# Tuning an antibody Fv against a tetratricopeptide repeat protein

A tyrosine in a loop between helices is the landmark of this site on a tetratricopeptide repeat protein, with hydrophobic and charged side chains around it.

Target sequence: MYQESLKISKELGDRSGIVRTLWQMGQIFQEKGNYKEALRCYHNASAIFYELDLPYKDLAGRLIAALKEEIGDALFDKYYEEVTADE

Starting Fv: VH: EVQLLESGPELVRLGASVKVSCKASGYNFTDGMMYWVKQSHGKSLEWIGYIIPFIEITSYNQKFKGKATLTVDKSSSTAFMHLNSLTSEDSAVYYCARSNGDTLTRADTIYWGQGTSVTVSS VL: DIVMTQAAPSVPVTPGESVSISCRSSKSLVDSDGYNDLYWFLQRPGQSPQLLIYRASNRASGVPDRFSGSGSGTAFTLRISKVEAEDVGVYYCMQGVHARLTFGGGTKLDVK

The two are predicted to dock like this:
């Protein structure tokens, strides 16, 4: 359901729909303990906040920092490097 | 001027549901976040959650997950809080609140609704 | 979540005197931007909360200069100099680190 919604949002160029879907997916991944994919979702959503110059850039950063606090610096840094390398 | 006008007092039955509204005016409704706060009689304030109207993202205090649902109607500049399965513990005054920044950490001004009293009766 | 503690549930005061209200947090309130995310509110009887101090030490617009905030990390103080009758109410501290809010239990200021 969320993956299909994301595909439809990309096809229609709906950037706010993309951000909302990514954030919701990230919350689901985080709840299920898939922290790498949660971080990927939040990172990609944050990039769109910056691209559109939306006033939520600081909030996105704070939520990503909260994830870092949850899983610890070592695991967070590993996943962050893996997520950004896949770009 | 920024105003947050909440719906009127509610007297509801045990086990029922209630929906509190918070109509915003005086600013672009999709800018920033809307917070919801509970205050039980004679007690401190409790954060329920927030909603970001532009992208309709919500975040909840764990205590209120499953109890409260936050939504918005962008066309009417109105935020809503739905409370389900009401018990006496849900009797309280409920506030909506908004800062003039994107988060409270950048706020130098916070606007509050007037509060909505919810009383749950048996 | 970060626990906010106001040890004094009430403080009696005579108009013209000064008073300090304390607030402690279970964790540092310094956020990633270097600010102390500590806020003080006054709630007068029957009214919504009113912001007095943001980021520990900054007065909100329209707040008289007899109100001042100080402290950092985990210990904070609201000072009210030359208390006036209109200052009656309950004073709450609040933290907003990571946009998750928690409030102190409140300190009632009994102005005689």
């Amino acid at each position: 359901m969320y993956q299909e919604s994301l595909k439809i949002s990309k096809e229609l160029g709906d950037r706010s729909g993309i951000v909302r879907t990514l954030w919701q997916m990230g919350q689901i991944f985080q709840e299920k303990g898939n922290y790498k994919e949660a971080l990927r979702c939040y990172h990609n959503a944050s990039a769109i906040f910056y691209e559109l110059d939306l006033p939520y850039k600081d909030l996105a950063g704070r939520l990503i920092a909260a994830l870092k606090e949850e899983i610890g610096d070592a695991l967070f840094d590993k996943y962050y490097e893996e997520v950004t390398a896949d770009e | 001027e920024v105003q947050l006008l909440e719906s009127g007092p509610e007297l509801v039955r045990l086990g029922a549901s209630v929906k509190v509204s918070c109509k915003a005016s005086g600013y672009n409704f999709t800018d920033g976040m809307m917070y919801w706060v509970k205050q039980s009689h004679g007690k401190s304030l409790e954060w329920i959650g927030y909603i970001i109207p532009f992208i309709e993202i919500t975040s909840y205090n764990q205590k209120f997950k499953g109890k409260a649902t936050l939504t918005v109607d962008k066309s009417s500049s109105t935020a809503f809080m739905h409370l389900n399965s009401l018990t006496s513990e849900d009797s309280a005054v409920y506030y909506c609140a908004r800062s003039n920044g994107d988060t409270l950490t950048r706020a130098d001004t916070i606007y509050w609704g007037q509060g909505t009293s919810v009383t749950v009766s048996s | 979540d970060i626990v906010m503690t106001q040890a004094a549930p009430s403080v009696p005061v005579t108009p013209g005197e000064s008073v300090s209200i304390s607030c402690r947090s279970s964790k540092s309130l310094v956020d990633s931007d270097g600010y102390n995310d500590l806020y003080w509110f006054l709630q007068r009887p029957g009214q919504s909360p009113q912001l007095l101090i943001y980021r520990a030490s900054n007065r909100a617009s329209g707040v008289p200069d007899r109100f001042s905030g100080s402290g950092s990390g985990t210990a904070f103080t609201l000072r009210i100099s030359k208390v006036e009758a209109e200052d009656v109410g309950v004073y709450y501290c609040m933290q907003g680190v990571h946009a998750r809010l928690t409030f102190g239990g409140g300190t009632k200021l009994d102005v005689k």

All structures and binding changes here are model predictions, not experimental observations. Binder residues are tagged HC (heavy chain) or LC (light chain), and untagged residues belong to the target. Numbering runs sequentially along each chain. Each variant was built on the running best, initially the starting Fv.

## HC Y50G, HC I55R, LC K27E

Between this variant and the running best, the predicted better binder was the running best. In CDR-H2, HC I55 had packed on S16 and F49, while HC Y50 grazed L59; LC K27 grazed E69. No reliable pose emerged, but arginine near R20 and glutamate near E69 could both have been repelled.

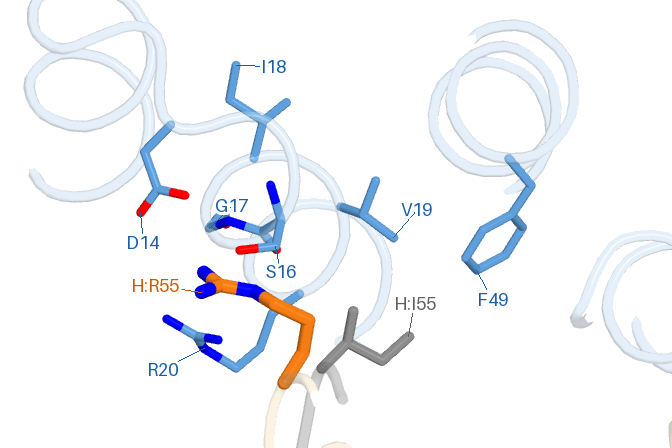
HC I55R overlaid on the earlier pose near S16, R20 and F49, with the old side chain gray, the new one orange and target residues blue. Here and below, any dashes link polar atoms that lie close in one sampled model; the description keeps to bonds found in a majority of the models.

## HC T30P, HC F54Y, HC I57L

This variant was expected to come out about level with the running best, which stayed. HC P30 kept the backbone hydrogen bond to Y56, and HC L57 still packed on R20 and W23. HC Y54 retained L54 but gave up S16 and Y56, perhaps offset by new Y56 contacts from HC D31 and HC M33.

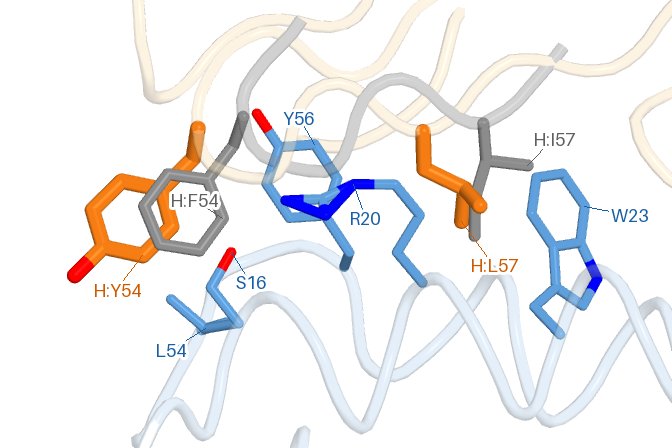
HC F54Y and HC I57L with S16, R20, W23, L54 and Y56.

## HC I55L, HC D102H, LC G96T

Predicted affinity rose, and this variant became the running best. HC L55 kept S16 and F49, adding Y56 packing and a backbone hydrogen bond to R20. In CDR-H3, HC H102 still packed on P55 but no longer put a negative charge beside D58, a plausible benefit. LC T96 only brushed R62. Elsewhere, HC S59 gained a hydrogen bond to Q27, and HC T30 lost its bond to Y56.

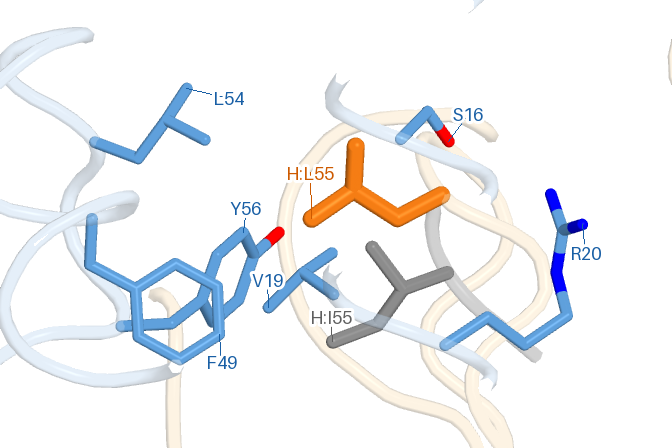
HC I55L with S16, R20, F49 and Y56.

## HC I52A, HC R106E, LC H98L

All told, this variant was predicted to bind more weakly. HC A52 still touched Y56, and LC L98 kept A65 and A66 but lost the histidine's hydrogen bond to E69. HC R106 had sat near like-charged R62, yet the glutamate made no lasting contact. Nearby D58 may have disfavored another acid.

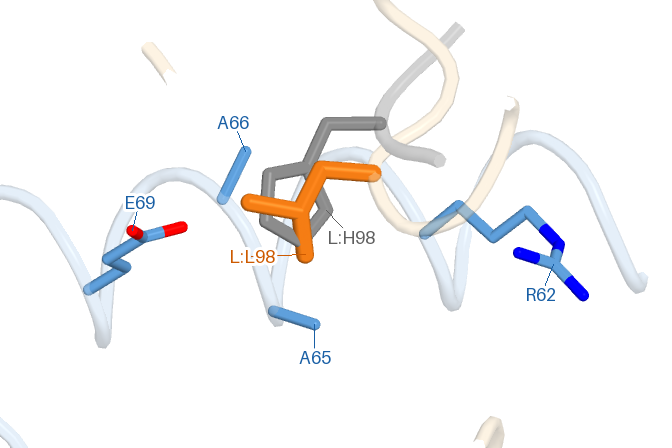
LC H98L with R62, A65, A66 and E69.

## HC D31G, HC I52L, HC T58V

This variant's affinity was estimated to be far below that of the running best. HC I52 had packed on Y56, HC D31 had grazed it, and HC T58 had lightly touched W23, Q24 and Q27. With no trustworthy pose, the contacts could not explain so large a drop.

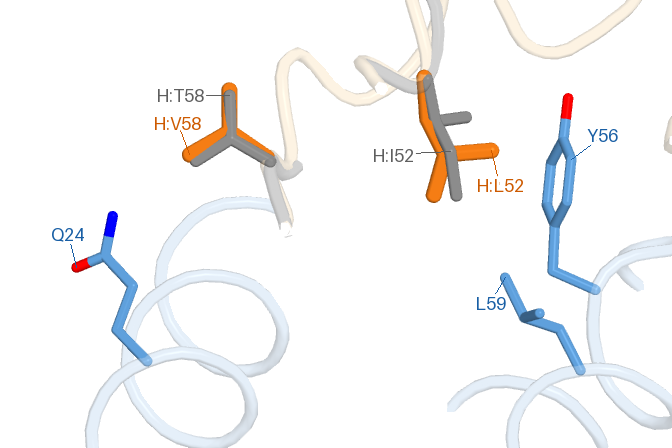
HC T58V and HC I52L overlaid on the earlier pose near Q24, Y56 and L59.

## HC I52F, HC L55D, LC A99L

The running best was by far the better predicted binder, and the variant could not be placed reliably. Aspartate at HC 55 probably suited the F49 and Y56 surface poorly. The larger side chains may also have crowded Y56, where HC I52 had packed, and L59, which LC A99 had grazed.

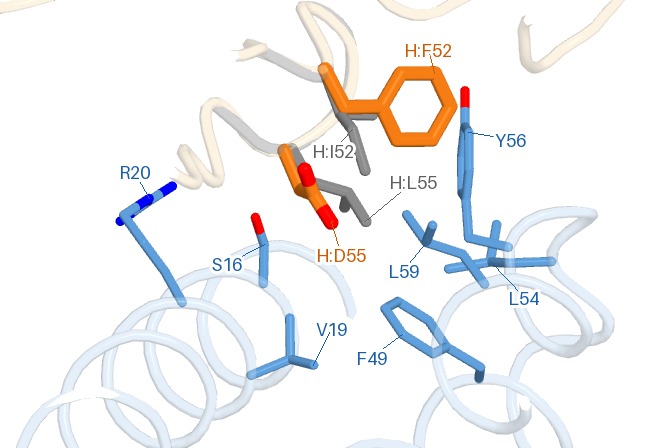
HC L55D and HC I52F overlaid on the earlier pose near F49, Y56 and L59.

## HC Y50L, HC I57V, HC T105L

This variant was expected to finish far behind the running best, and its pose was uncertain. HC Y50 had packed on L59, HC I57 on R20 and W23, and HC T105 on R62. Shrinking the first two may have left gaps, while the third lost a hydroxyl beside a charged residue.

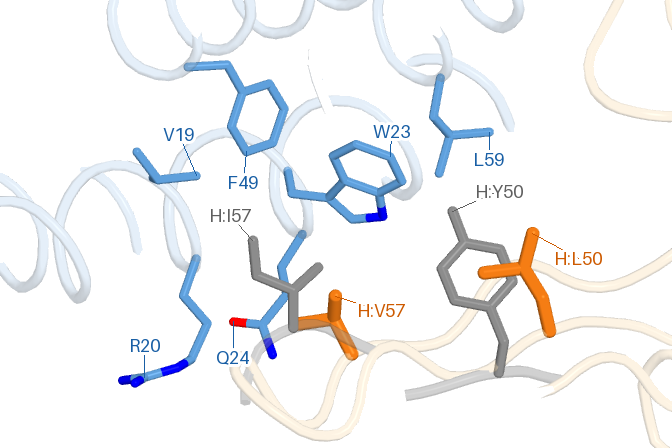
HC I57V and HC Y50L with R20, W23 and L59.

## HC M33Y, HC F54Y, LC V97Y

Predicted affinity fell, with no dependable pose. HC M33 had packed on L59, LC V97 had bonded to R62 through its backbone, and HC F54 had only skimmed L12 and L54. HC F54Y had appeared earlier in a level variant, so bulk at the other two positions seemed the likelier problem.

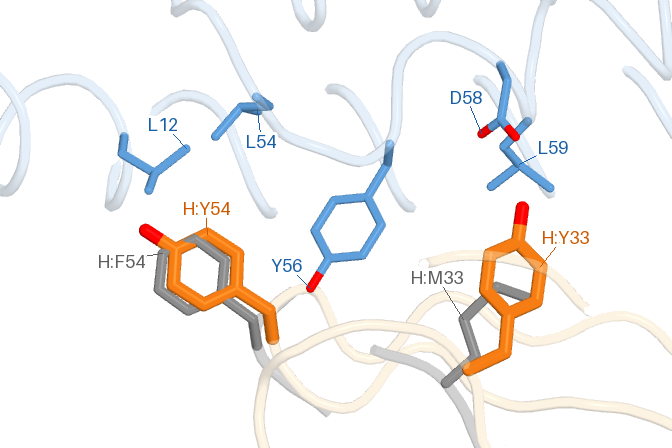
HC F54Y and HC M33Y with L12, L54, Y56 and L59.

## HC F54E, HC I57L, HC L104P

Overall, this variant was predicted to bind much more strongly, and it became the running best. HC E54 packed on L12 and Y56 and hydrogen-bonded to Y56, which phenylalanine's side chain cannot do. HC L57 added V19 to R20 and W23, and the HC T58 backbone bonded to W23. HC 104 made no stable contact before or after, though proline may have stiffened CDR-H3. No substitution could be credited alone.

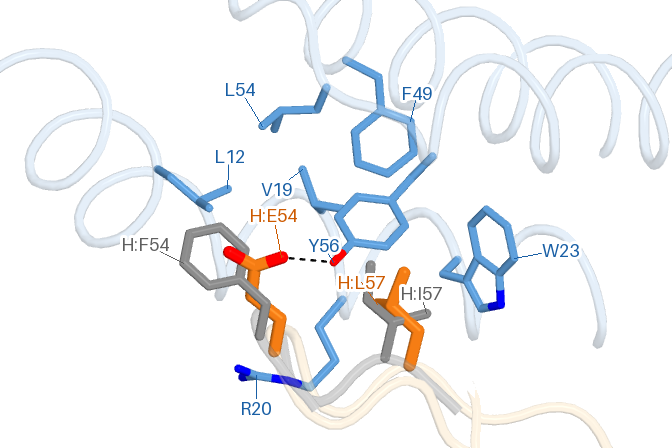
HC I57L and HC F54E with L12, V19, R20, W23 and Y56.

## HC L57D, HC S59T, LC V97G

Estimated affinity was far lower than the running best's, and no convincing pose was found. Aspartate replaced a leucine packed on V19, R20 and W23, likely a costly place for a charge. The other substitutions may have disturbed hydrogen bonds from HC S59 to Q27 and the LC V97 backbone to R62.

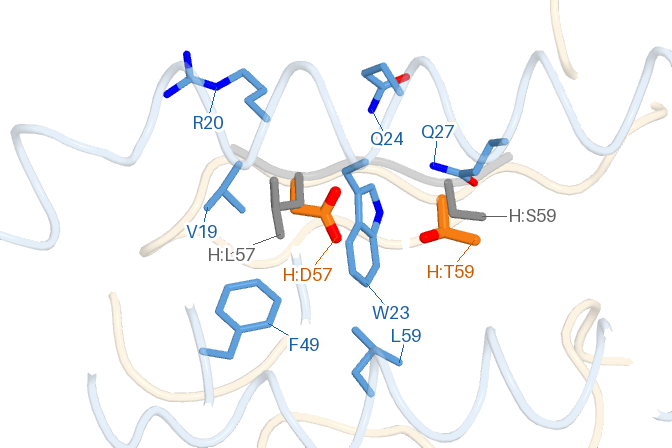
HC L57D and HC S59T overlaid on the earlier pose near V19, R20, W23 and Q27.

## HC L57I, HC T105S, LC V97K

Of the two designs, the running best was the stronger predicted binder. HC I57 lost V19, and HC S105 kept the hydrogen bond to R62 without the packing. LC K97 gained a salt bridge to E69, apparently too little to offset bridges lost from HC R106 to D58 and LC D33 to R62.

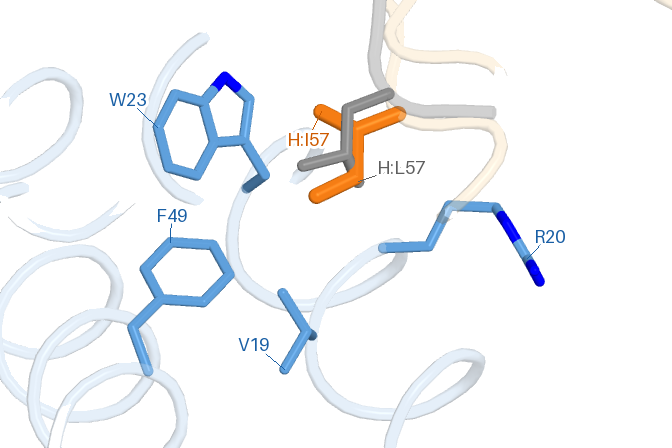
HC L57I with V19, R20, W23 and F49.

## HC I52A, HC T103S, LC H98L

This variant was expected to come out ahead, and became the running best. HC S103 kept its packing on D58 and L59 and added a hydrogen bond to D58, as did neighboring HC T105. HC A52 kept Y56 but released L59. LC L98, in CDR-L3, stayed on A65 and A66 and packed on E69 instead of bonding to it. HC I52A and LC H98L had earlier lost alongside HC R106E, suggesting that their partners or the background mattered.

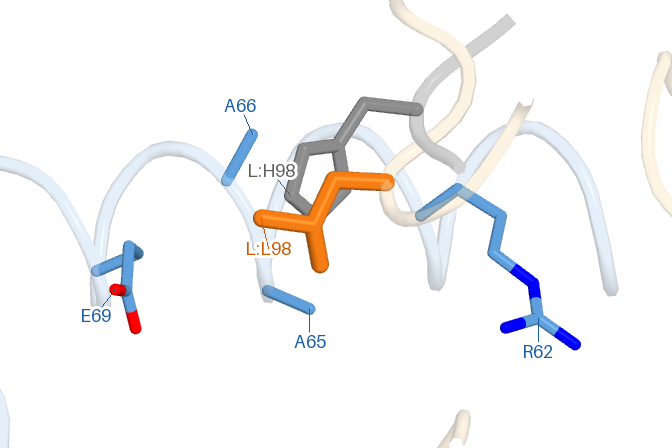
LC H98L with R62, A65, A66 and E69.

## HC L57I, HC T105S, LC T96I

Relative to the running best, predicted affinity dropped. HC I57 kept W23 and Y56 and added R20, while HC S105 retained only its hydrogen bond to R62. LC 96 had no lasting contact either way. Lost L59 packing by HC M33 and HC Y50, and the lost HC T58 bond to W23, may have outweighed the gains.

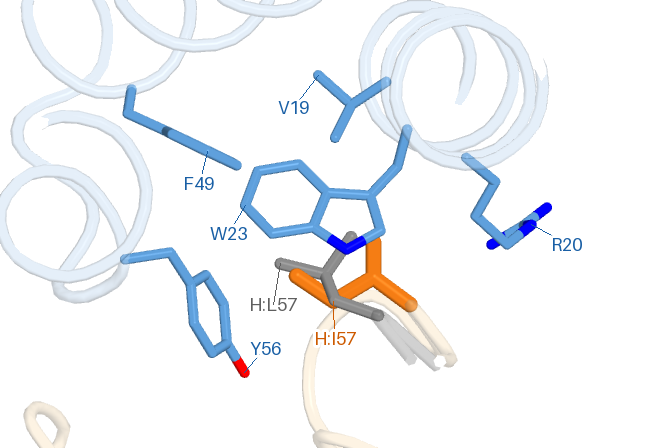
HC L57I with R20, W23, F49 and Y56.

## HC T105S, HC T109E, LC N58S

Taken together, these substitutions were predicted to strengthen binding, and the variant became the running best. The contacts did not explain it. HC S105 kept its R62 hydrogen bond but lost the packing there and the bond to D58, and neither other position engaged the target. Both earlier losses with HC T105S had included HC L57I, which now looked the likelier liability.

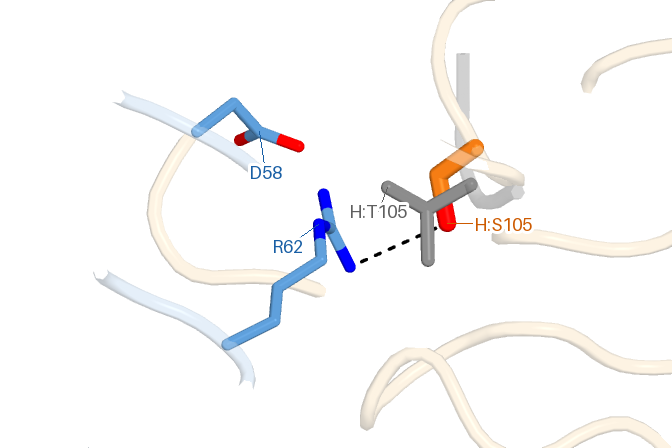
HC T105S with D58 and R62.

## HC L55I, HC L57F, HC S103G

This variant's affinity was estimated to be much lower than the running best's. HC I55 kept its contacts and added F49, and HC F57 still packed on W23, F49 and Y56. HC G103, however, lost hold of D58 and L59, and the bonds from HC S105 to R62 and HC T58 to W23 disappeared. A loosened CDR-H3 was one plausible cause.

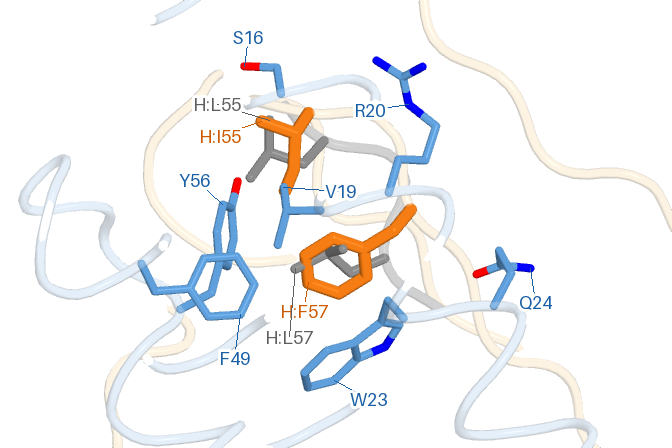
HC L55I and HC L57F with S16, R20, W23, F49 and Y56.

## HC L55I, HC S105Q, LC D33E

The predicted better binder was the running best, by a wide margin. HC I55 lost S16. HC Q105 packed on R62 but moved its hydrogen bond to D58, where HC S103 lost its packing. In CDR-L1, LC E33 left an acid beside D58, so that repulsion presumably remained.

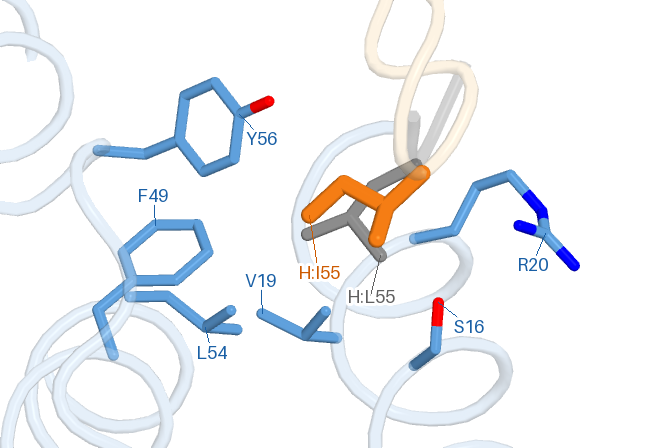
HC L55I with S16, R20, F49 and Y56.

## What the target wants from a binder

The best design overall came from the HC T105S, HC T109E, LC N58S variant. It had a confidently modelled interface and was predicted to bind far better than the starting Fv.

Final Fv: VH: EVQLLESGPELVRLGASVKVSCKASGYNFTDGMMYWVKQSHGKSLEWIGYIAPELELTSYNQKFKGKATLTVDKSSSTAFMHLNSLTSEDSAVYYCARSNGHSPSRADEIYWGQGTSVTVSS VL: DIVMTQAAPSVPVTPGESVSISCRSSKSLVDSDGYNDLYWFLQRPGQSPQLLIYRASSRASGVPDRFSGSGSGTAFTLRISKVEAEDVGVYYCMQTVLARLTFGGGTKLDVK

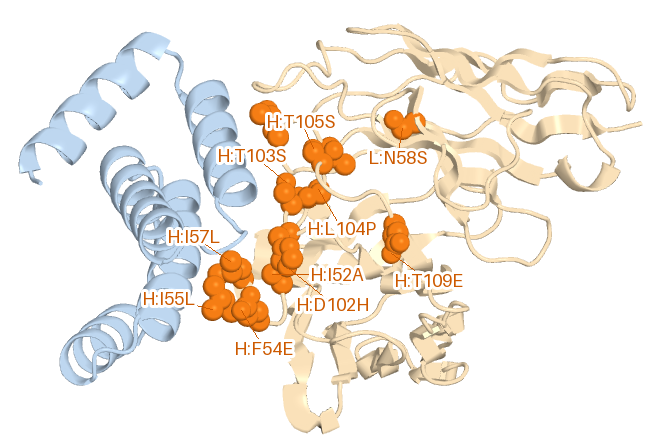
The final complex, with the target pale blue, the binder pale orange and side chains that differ from the start as orange spheres.

Because substitutions came in groups, individual preferences remain inferences. The predictions favored leucines at HC 55 and HC 57, together covering S16, W23, F49 and Y56, with a glutamate at HC 54 hydrogen-bonding to Y56. HC M33 and HC Y50 covered L59, while HC T58 and HC S59 bonded to Q27.

On the charged side, they favored histidine over aspartate at HC 102, small hydroxyl side chains at HC 103 and HC 105 for D58 and R62, and keeping HC R106 near D58. LC D31 and LC D37 supplied acids for R62, and LC L98 covered A65 and A66. Salt bridges from LC K27 to E69 and framework HC K65 to E31 completed the rim.

The predictions argued against charges at HC 55 or HC 57, returning those leucines to isoleucine, leucine or phenylalanine at HC 52, shrinking HC Y50, and glycine at HC 103 or long side chains at HC 105.